Fitting an antibody to a helix-turn-helix regulator

The target, a helix-turn-helix transcriptional regulator from Escherichia coli, posed a problem of mixed chemistry. Its site combined helices bearing charged and nonpolar side chains with a short turn and an arginine-rich tail, so a binder had to satisfy charges and exposed backbone while covering greasy surface.

Target sequence: MNTNPNILTIREVAELTGISVGSIRRYIGKPDTNLFPMPFTERGKKLLWHRHEIEEWMNRPRGERLK

Starting antibody Fv: VH: QVQLQESGPGLVKPSETLSLTCTVSGGSIGDNLWSWVRQPPGKGLEWIGYILFIRITLYNPSLKSRLTISVDMSKSQFSLTLSSATAADTAVYYCARNIEVDELWTIAYWGQGTLVTVSS VL: DIVMTQSPLSLPVTPGEPASISCRSSQSLQYSPNINLLAWYLQKPGQSPQLLIYLGSNRASGVPDRFSGSGSGTDFTLKISRVEAEDVGVYYCMQTFQNHDTFGQGTRLEIK

The two are predicted to dock like this:
Amino acid sequence: MNTNPNILTIREVAELTGISVGSIRRYIGKPDTNLFPMPFTERGKKLLWHRHEIEEWMNRPRGERLK
Amino acid sequence: QVQLQESGPGLVKPSETLSLTCTVSGGSIGDNLWSWVRQPPGKGLEWIGYILFIRITLYNPSLKSRLTISVDMSKSQFSLTLSSATAADTAVYYCARNIEVDELWTIAYWGQGTLVTVSS
Amino acid sequence: DIVMTQSPLSLPVTPGEPASISCRSSQSLQYSPNINLLAWYLQKPGQSPQLLIYLGSNRASGVPDRFSGSGSGTDFTLKISRVEAEDVGVYYCMQTFQNHDTFGQGTRLEIK
Repeated sequence: MNTNPNILTIREVAELTGISVGSIRRYIGKPDTNLFPMPFTERGKKLLWHRHEIEEWMNRPRGERLK
Repeated sequence: QVQLQESGPGLVKPSETLSLTCTVSGGSIGDNLWSWVRQPPGKGLEWIGYILFIRITLYNPSLKSRLTISVDMSKSQFSLTLSSATAADTAVYYCARNIEVDELWTIAYWGQGTLVTVSS
Repeated sequence: DIVMTQSPLSLPVTPGEPASISCRSSQSLQYSPNINLLAWYLQKPGQSPQLLIYLGSNRASGVPDRFSGSGSGTDFTLKISRVEAEDVGVYYCMQTFQNHDTFGQGTRLEIK
């Protein structure tokens, strides 16, 4: 349950970006291949993102999303 | 087989709002990316904008201040409004559906187009 | 904004001969080694545009294999190996690299 609109769960990231949860997991699992924002939480914890990082990534040209 | 049909008034007076609707059949409107493109008579194609998953919009920067794209899920329709119309907005308007490959979207299925004339 | 420049703007061809249409972008459209964010469309007289090629070189469903897209980075080519009368119309390239799409100005293919 997320009560802070500036902190996003993986489902909220999927809704904001239009990218499936499965694809988000793939991106963060291969960080050397893409520029998708990493969650700020430690491994083994619920994956959480800062909204501003997701929005900044969405403002990049679509073609500049990979490394 | 997805089908798209544009509808709306063919004549709009200057300064009024241009308003069009695209009716979608043969597919789920909520799971897709839906685009508007226009073509002034005798000229090339101009991308207007899209709506993705009913909520994520992106607009041509030159039109953004006057433009709204929205979805009506119950009618399987998505719509375009362009406020403060001028003669420069006279064009054939196409609605379109994109196809998706690896999170990359390309306009693929087009409606037949409808001419909107902005004339005093 | 990425500017898409097509050449030639008018292309008269004899049926049965090959045709080649160039599209250049003001910046690279390369997404990955084999994927460029560019599409080609044909608008036949009196019709809506139809997708021919997407992601640089992938032929859309139902498009004859005489159509092929090639190129990388900033220089792209649509080739028709043998032009048929039904191929007349205006060809557009379109970039999808930015957050908003832009079309080239079009190439009119005509039978001479």

Residues are numbered sequentially along each chain, without an antibody numbering scheme. All structures and binding outcomes were computed, and none was measured.

The first candidate put arginine in place of heavy-chain Leu52, phenylalanine in place of light-chain Tyr31 and tyrosine in place of light-chain Leu37. Leu52 had grazed the target's Thr17 and Gly18, Tyr31 had rested on Gly63 and Leu66, and Leu37 had brushed Arg62 and Gly63. Predicted binding went down sharply. No reliable pose emerged, leaving the cause unclear.

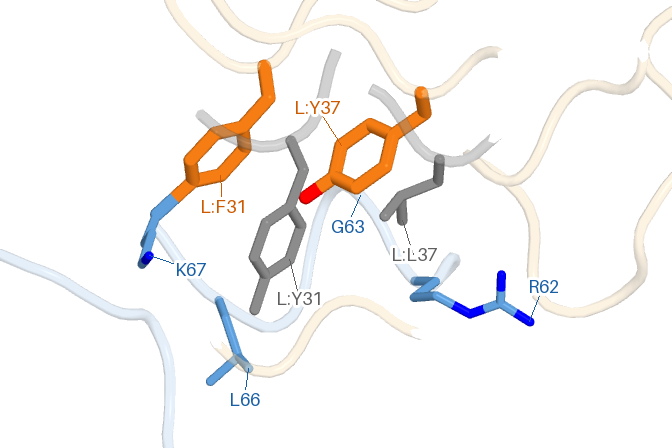
Phenylalanine in place of light-chain Tyr31 and tyrosine in place of Leu37 near target Arg62, Gly63 and Leu66, with old side chains gray, new ones orange and target residues blue. In every panel, a dashed line is a polar contact in that particular model; the discussion ignores those that don't recur across predictions.

Next came isoleucine in place of heavy-chain Leu58 and serine in place of heavy-chain Asp102, neither of which had held a steady contact. The pair made for a better predicted binder and became the working design. Ile58 only grazed the target's Asn59, and Ser102 stayed free, but the pose shifted, settling heavy-chain Leu52 on Thr17 and light-chain Asn99 on Asn59. That repacking may have outweighed a new approach of like charges, heavy-chain Arg55 and target Arg51.

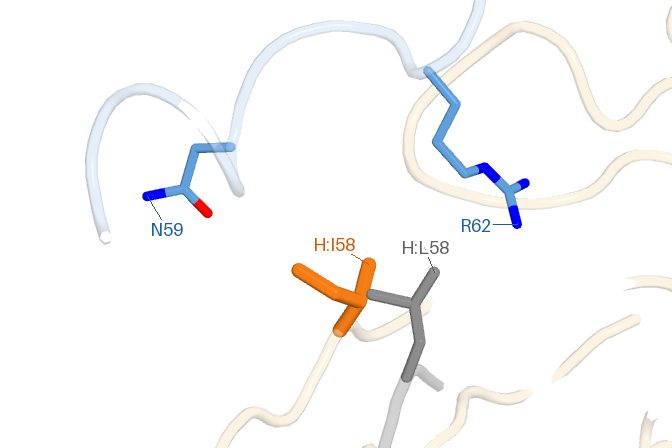
Isoleucine in place of heavy-chain Leu58, with target Asn59 and Arg62.

Another candidate tried threonine in place of light-chain Leu37, at the fringe of the target's tail, and tryptophan in place of light-chain Asn99, which had hydrogen-bonded to the backbone of target Asn59. Per the model, these swaps severely impaired recognition. There was no dependable pose, though a bulky indole would plausibly fit badly where a small amide had met backbone.

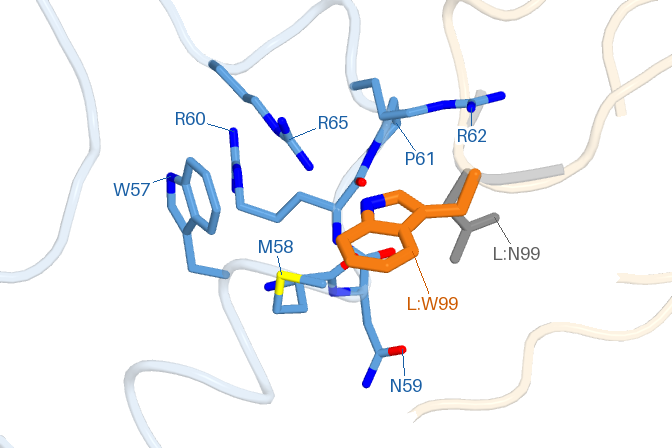
Tryptophan in place of light-chain Asn99, overlaid on the earlier pose beside target Met58, Asn59, Arg60 and Arg62.

Methionine in place of heavy-chain Glu103 came with aspartate in place of light-chain Tyr31 and methionine in place of light-chain Leu37. Glu103 had touched the target's Ile19, hydrogen-bonded to Ser23 and formed a salt bridge with Arg26, while the other two lay along the tail. This variant was predicted to engage far less strongly than the working design. It could not be placed with confidence, but stripping the ring from Gly63 and Leu66 may have contributed.

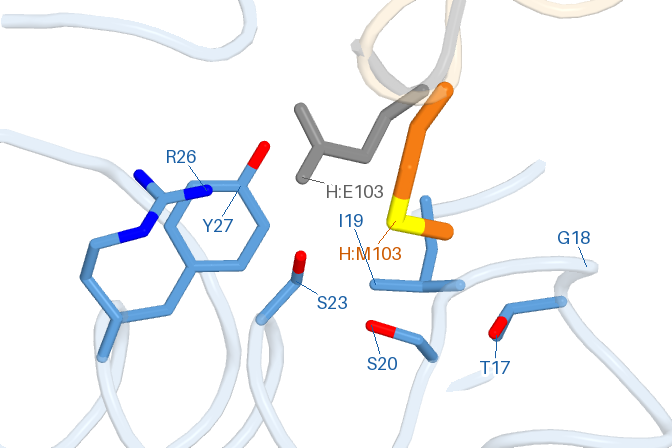
Methionine in place of heavy-chain Glu103, overlaid on the earlier pose near target Ile19, Ser23 and Arg26.

The next candidate had serine in place of heavy-chain Phe53, which had covered target Gly18, and tyrosine in place of both light-chain His100 and Asp101. His100 had skimmed target Arg62, and Asp101 had formed a salt bridge with it. In the prediction, it performed worse than the working design. Ser53 hardly reached Gly18, Tyr100 lost contact and Tyr101 only brushed Arg62. New contacts to that arginine from heavy-chain Tyr50 and Leu104 apparently could not repay the lost charge pairing and packing.

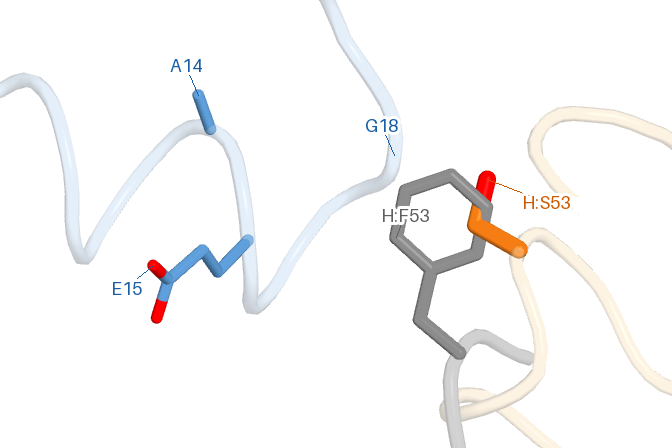
Serine in place of heavy-chain Phe53, with target Ala14, Glu15 and Gly18.

Histidine in place of heavy-chain Ile58, which had grazed target Asn59, was combined with glutamine in place of light-chain Tyr31 and tryptophan in place of light-chain Thr96. Tyr31 had lain on the target's tail, and Thr96 had bonded to Arg62 through its backbone. Computed binding fell steeply, with no credible pose. The responsible swap was uncertain, although Tyr31 had again been replaced.

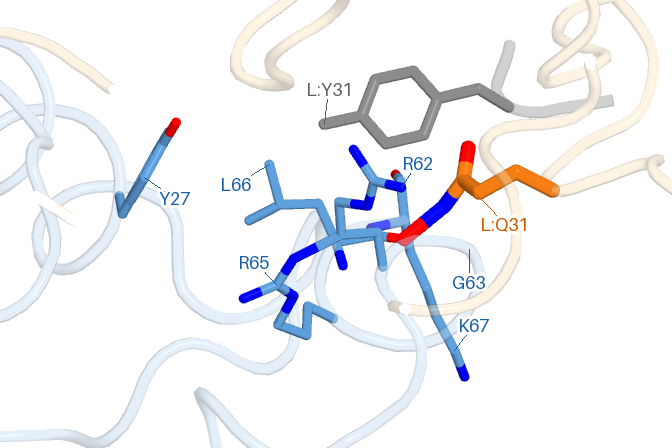
Glutamine in place of light-chain Tyr31, near target Gly63 and Leu66.

A further candidate carried glycine in place of heavy-chain Leu52, valine in place of heavy-chain Ile56 and threonine in place of light-chain Asp101. The old residues had met the target's Thr17, Leu16 and Arg62, respectively. The swaps made for a much worse predicted binder. No trustworthy pose remained, perhaps because packing on the helix and charge pairing at the tail were trimmed together.

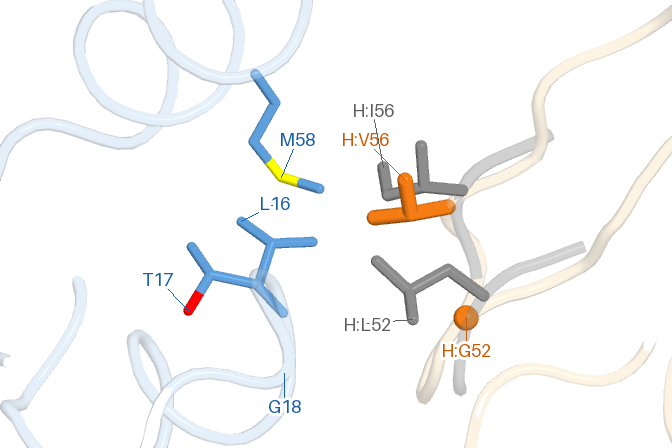
Valine in place of heavy-chain Ile56 and glycine in place of Leu52, near target Leu16, Thr17 and Gly18.

Then came phenylalanine in place of heavy-chain Tyr50, tyrosine in place of light-chain Phe97 and alanine in place of light-chain Asp101. Tyr50 had skimmed target Arg62 and Asp101 had paired with it, while Phe97 had lain along Pro61, Gly63 and Glu64, bonding backbone to backbone with the tail. According to the model, recognition was badly impaired. The pose was unresolved, but the missing carboxylate was again a suspect.

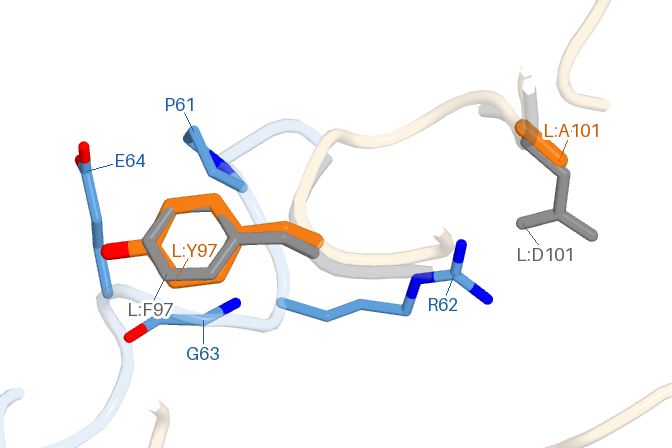
Tyrosine in place of light-chain Phe97 and alanine in place of Asp101, overlaid on the earlier pose along target Pro61 to Glu64.

An all-heavy-chain candidate put threonine in place of Leu52, glycine in place of Ile54 and isoleucine in place of Glu103. Leu52 had rested on target Thr17, Ile54 had lacked a steady partner, and Glu103 had bonded to Ser23 and Arg26. It was predicted to engage more strongly than the working design, and replaced it. Thr52 hydrogen-bonded to the backbone of the target's Glu15 and Leu16, Gly54 bonded to Glu15 backbone to backbone, and Ile103 nestled against Tyr27, Leu35 and Trp57. Heavy-chain Glu100 and Ser102 also gained bonds to Tyr27. Smaller residues probably let the loop reach the helix's end, while burying nonpolar surface may have repaid the lost salt bridge.

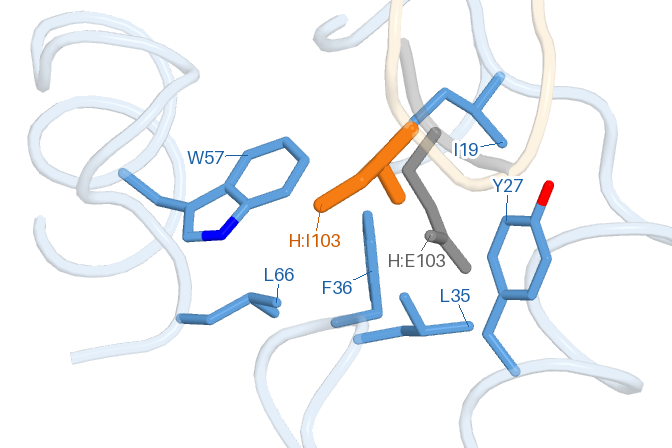
Isoleucine in place of heavy-chain Glu103 near target Tyr27, Leu35 and Trp57, with the earlier binder overlaid on the new pose.

The following candidate used tyrosine in place of heavy-chain Asn32, leucine in place of heavy-chain Phe53 and serine in place of light-chain Thr96. Asn32 and Thr96 had made backbone bonds to the target's Gly18 and Arg62, and Phe53 now lay on Glu15. It outperformed the working design in the model and was carried forward. Leu53 and Ser96 kept their predecessors' contacts, whereas Tyr32 merely grazed Gly18. The gain may have come from neighboring heavy-chain Asp31, which newly paired with target Arg11 and rested on Ala14.

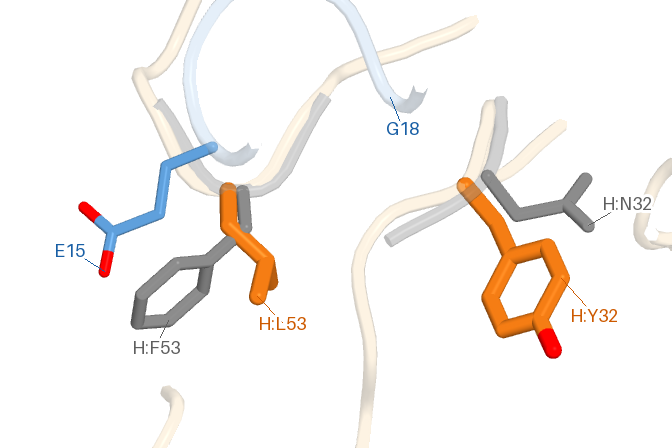
Leucine in place of heavy-chain Phe53 and tyrosine in place of Asn32, with target Glu15 and Gly18.

Leucine in place of heavy-chain Ile56 came with asparagine in place of heavy-chain Ile58 and threonine in place of light-chain Ile35. Ile56 had touched the target's Leu16, Glu55 and Met58, Ile58 had grazed Asn59, and Ile35 had held no steady contact. Predicted binding went up, making this the working design. Leu56 kept Leu16 and Met58, the two polar replacements had no steady partners, and light-chain Gln98 lost its backbone bond to Arg62. The contacts did not explain the gain.

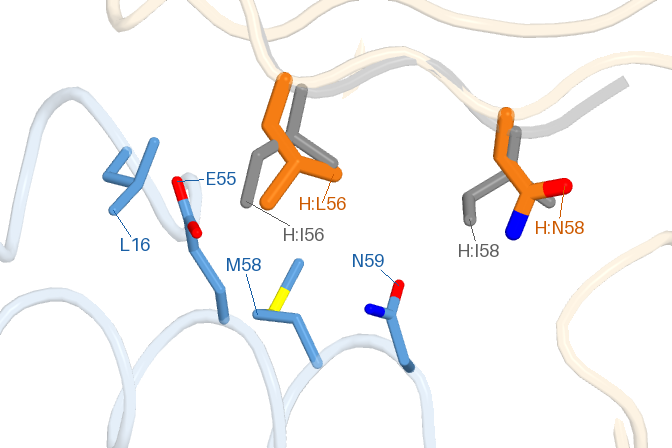
Leucine in place of heavy-chain Ile56 and asparagine in place of Ile58, near target Leu16, Glu55, Met58 and Asn59.

Another candidate had lysine in place of heavy-chain Tyr32, isoleucine in place of heavy-chain Ser102 and tryptophan in place of light-chain Ser96. Tyr32 had skimmed target Gly18, and the serines had made backbone bonds to Tyr27 and Arg62. The result was a far worse predicted binder. Those contacts survived, and Trp96 added packing on Arg62, but heavy-chain Glu100 moved from Tyr27 to Ser20 and Ser23, and heavy-chain Trp105 left Ile19. Added bulk may have displaced their loop.

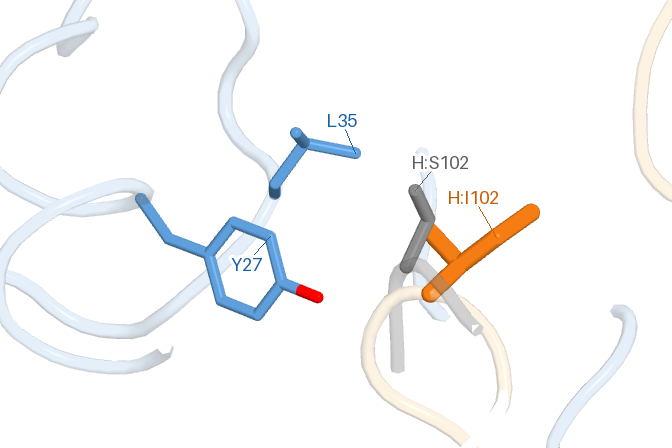
Isoleucine in place of heavy-chain Ser102, with target Tyr27 and Leu35.

The next candidate restored three heavy-chain residues: leucine in place of Thr52, isoleucine in place of Gly54 and glutamate in place of Ile103. Thr52 and Gly54 had held the target's helix backbone, and Ile103 its nonpolar patch. Per the model, recognition suffered greatly. The pose shifted and Glu103 regained Ser23 and Arg26, but the bonds to Glu15 and Leu16 vanished along with the packing on the patch. This supported the earlier trio as a group without separating its members.

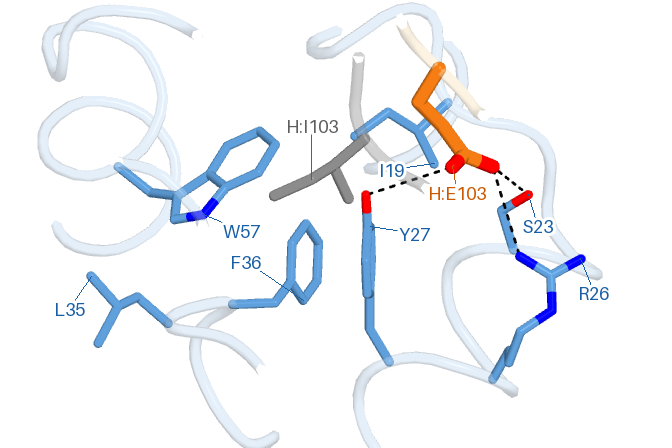
Glutamate in place of heavy-chain Ile103, with target Ser23, Arg26, Tyr27, Leu35 and Trp57.

Leucine in place of heavy-chain Tyr50 was joined by glutamine in place of heavy-chain Ser102 and phenylalanine in place of light-chain Leu37. Tyr50 had brushed the target's Met58 and Arg62, Ser102 had bonded to Tyr27, and Leu37 had rested on Arg62. Modelled engagement was much weaker than the working design's. Leu50 still brushed Arg62, Gln102 kept the backbone bond and Phe37 added Gly63, but heavy-chain Ile103 left Leu35 and heavy-chain Asp31 left Ala14 and Gly18. Heavy-chain Glu100 again reached Ser20 and Ser23, suggesting that a larger residue at 102 unsettled the loop.

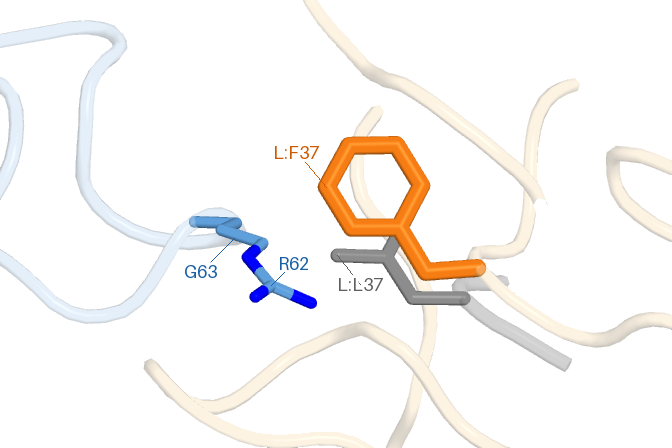
Phenylalanine in place of light-chain Leu37, with target Arg62 and Gly63.

A light-chain candidate put glycine in place of Ser32, which had grazed target Leu66, and proline in place of Asp101, the partner of Arg62. It was predicted to perform far worse than the working design. Neither replacement held a steady contact, and heavy-chain Glu100 and Ser102 lost their bonds to target Tyr27. Removing the salt bridge may have loosened the wider interface.

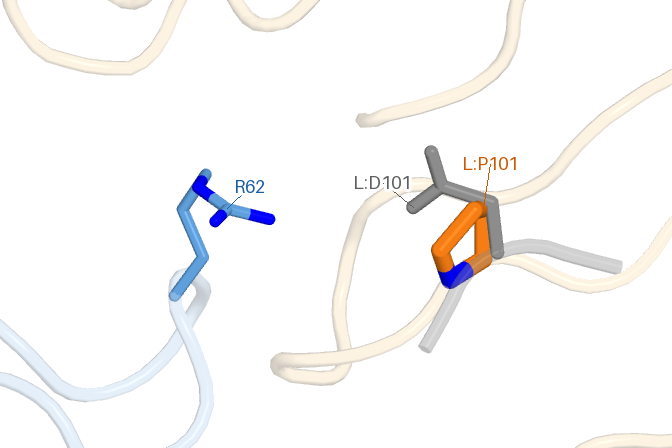
Proline in place of light-chain Asp101, with target Arg62.

The best design was therefore the one that introduced heavy-chain Leu56 and Asn58 and light-chain Thr35. It also carried heavy-chain Tyr32, Thr52, Leu53, Gly54, Ser102 and Ile103 and light-chain Ser96. Its interface was modelled with confidence, and its predicted binding far exceeded the starting antibody's.

Final sequence: VH: QVQLQESGPGLVKPSETLSLTCTVSGGSIGDYLWSWVRQPPGKGLEWIGYITLGRLTNYNPSLKSRLTISVDMSKSQFSLTLSSATAADTAVYYCARNIEVSILWTIAYWGQGTLVTVSS VL: DIVMTQSPLSLPVTPGEPASISCRSSQSLQYSPNTNLLAWYLQKPGQSPQLLIYLGSNRASGVPDRFSGSGSGTDFTLKISRVEAEDVGVYYCMQSFQNHDTFGQGTRLEIK

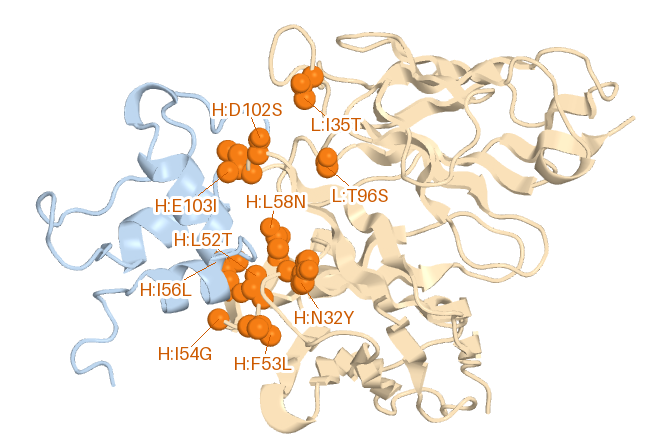
The final complex, with the target pale blue, the binder pale orange and side chains that differ from the start as orange spheres.

No swap was tested alone, so the preferences that follow are inferences. On the heavy chain, the predictions favored a small hydrogen-bonding residue at 52 and glycine at 54 against the backbone of target Glu15 and Leu16, leucines at 53 and 56, and an acid at 31 for Arg11. They favored nonpolar side chains at 103 and 105 over the target's Ile19, Tyr27, Leu35 and Trp57, with Glu100 and a small residue at 102 bonding to Tyr27.

On the light chain, they favored an acid at 101 for target Arg62, aromatic Tyr31 and Phe97 along the tail, Leu37 beside Arg62, and a small amide at 99 for the backbone of Met58 to Arg60. Every candidate that replaced light-chain Tyr31, Leu37 or Asp101 fared worse in the model. The predictions also argued against bulk at light-chain 96 and 99 or heavy-chain 102, and against recovering the Arg26 salt bridge at the expense of the nonpolar patch and the helix backbone.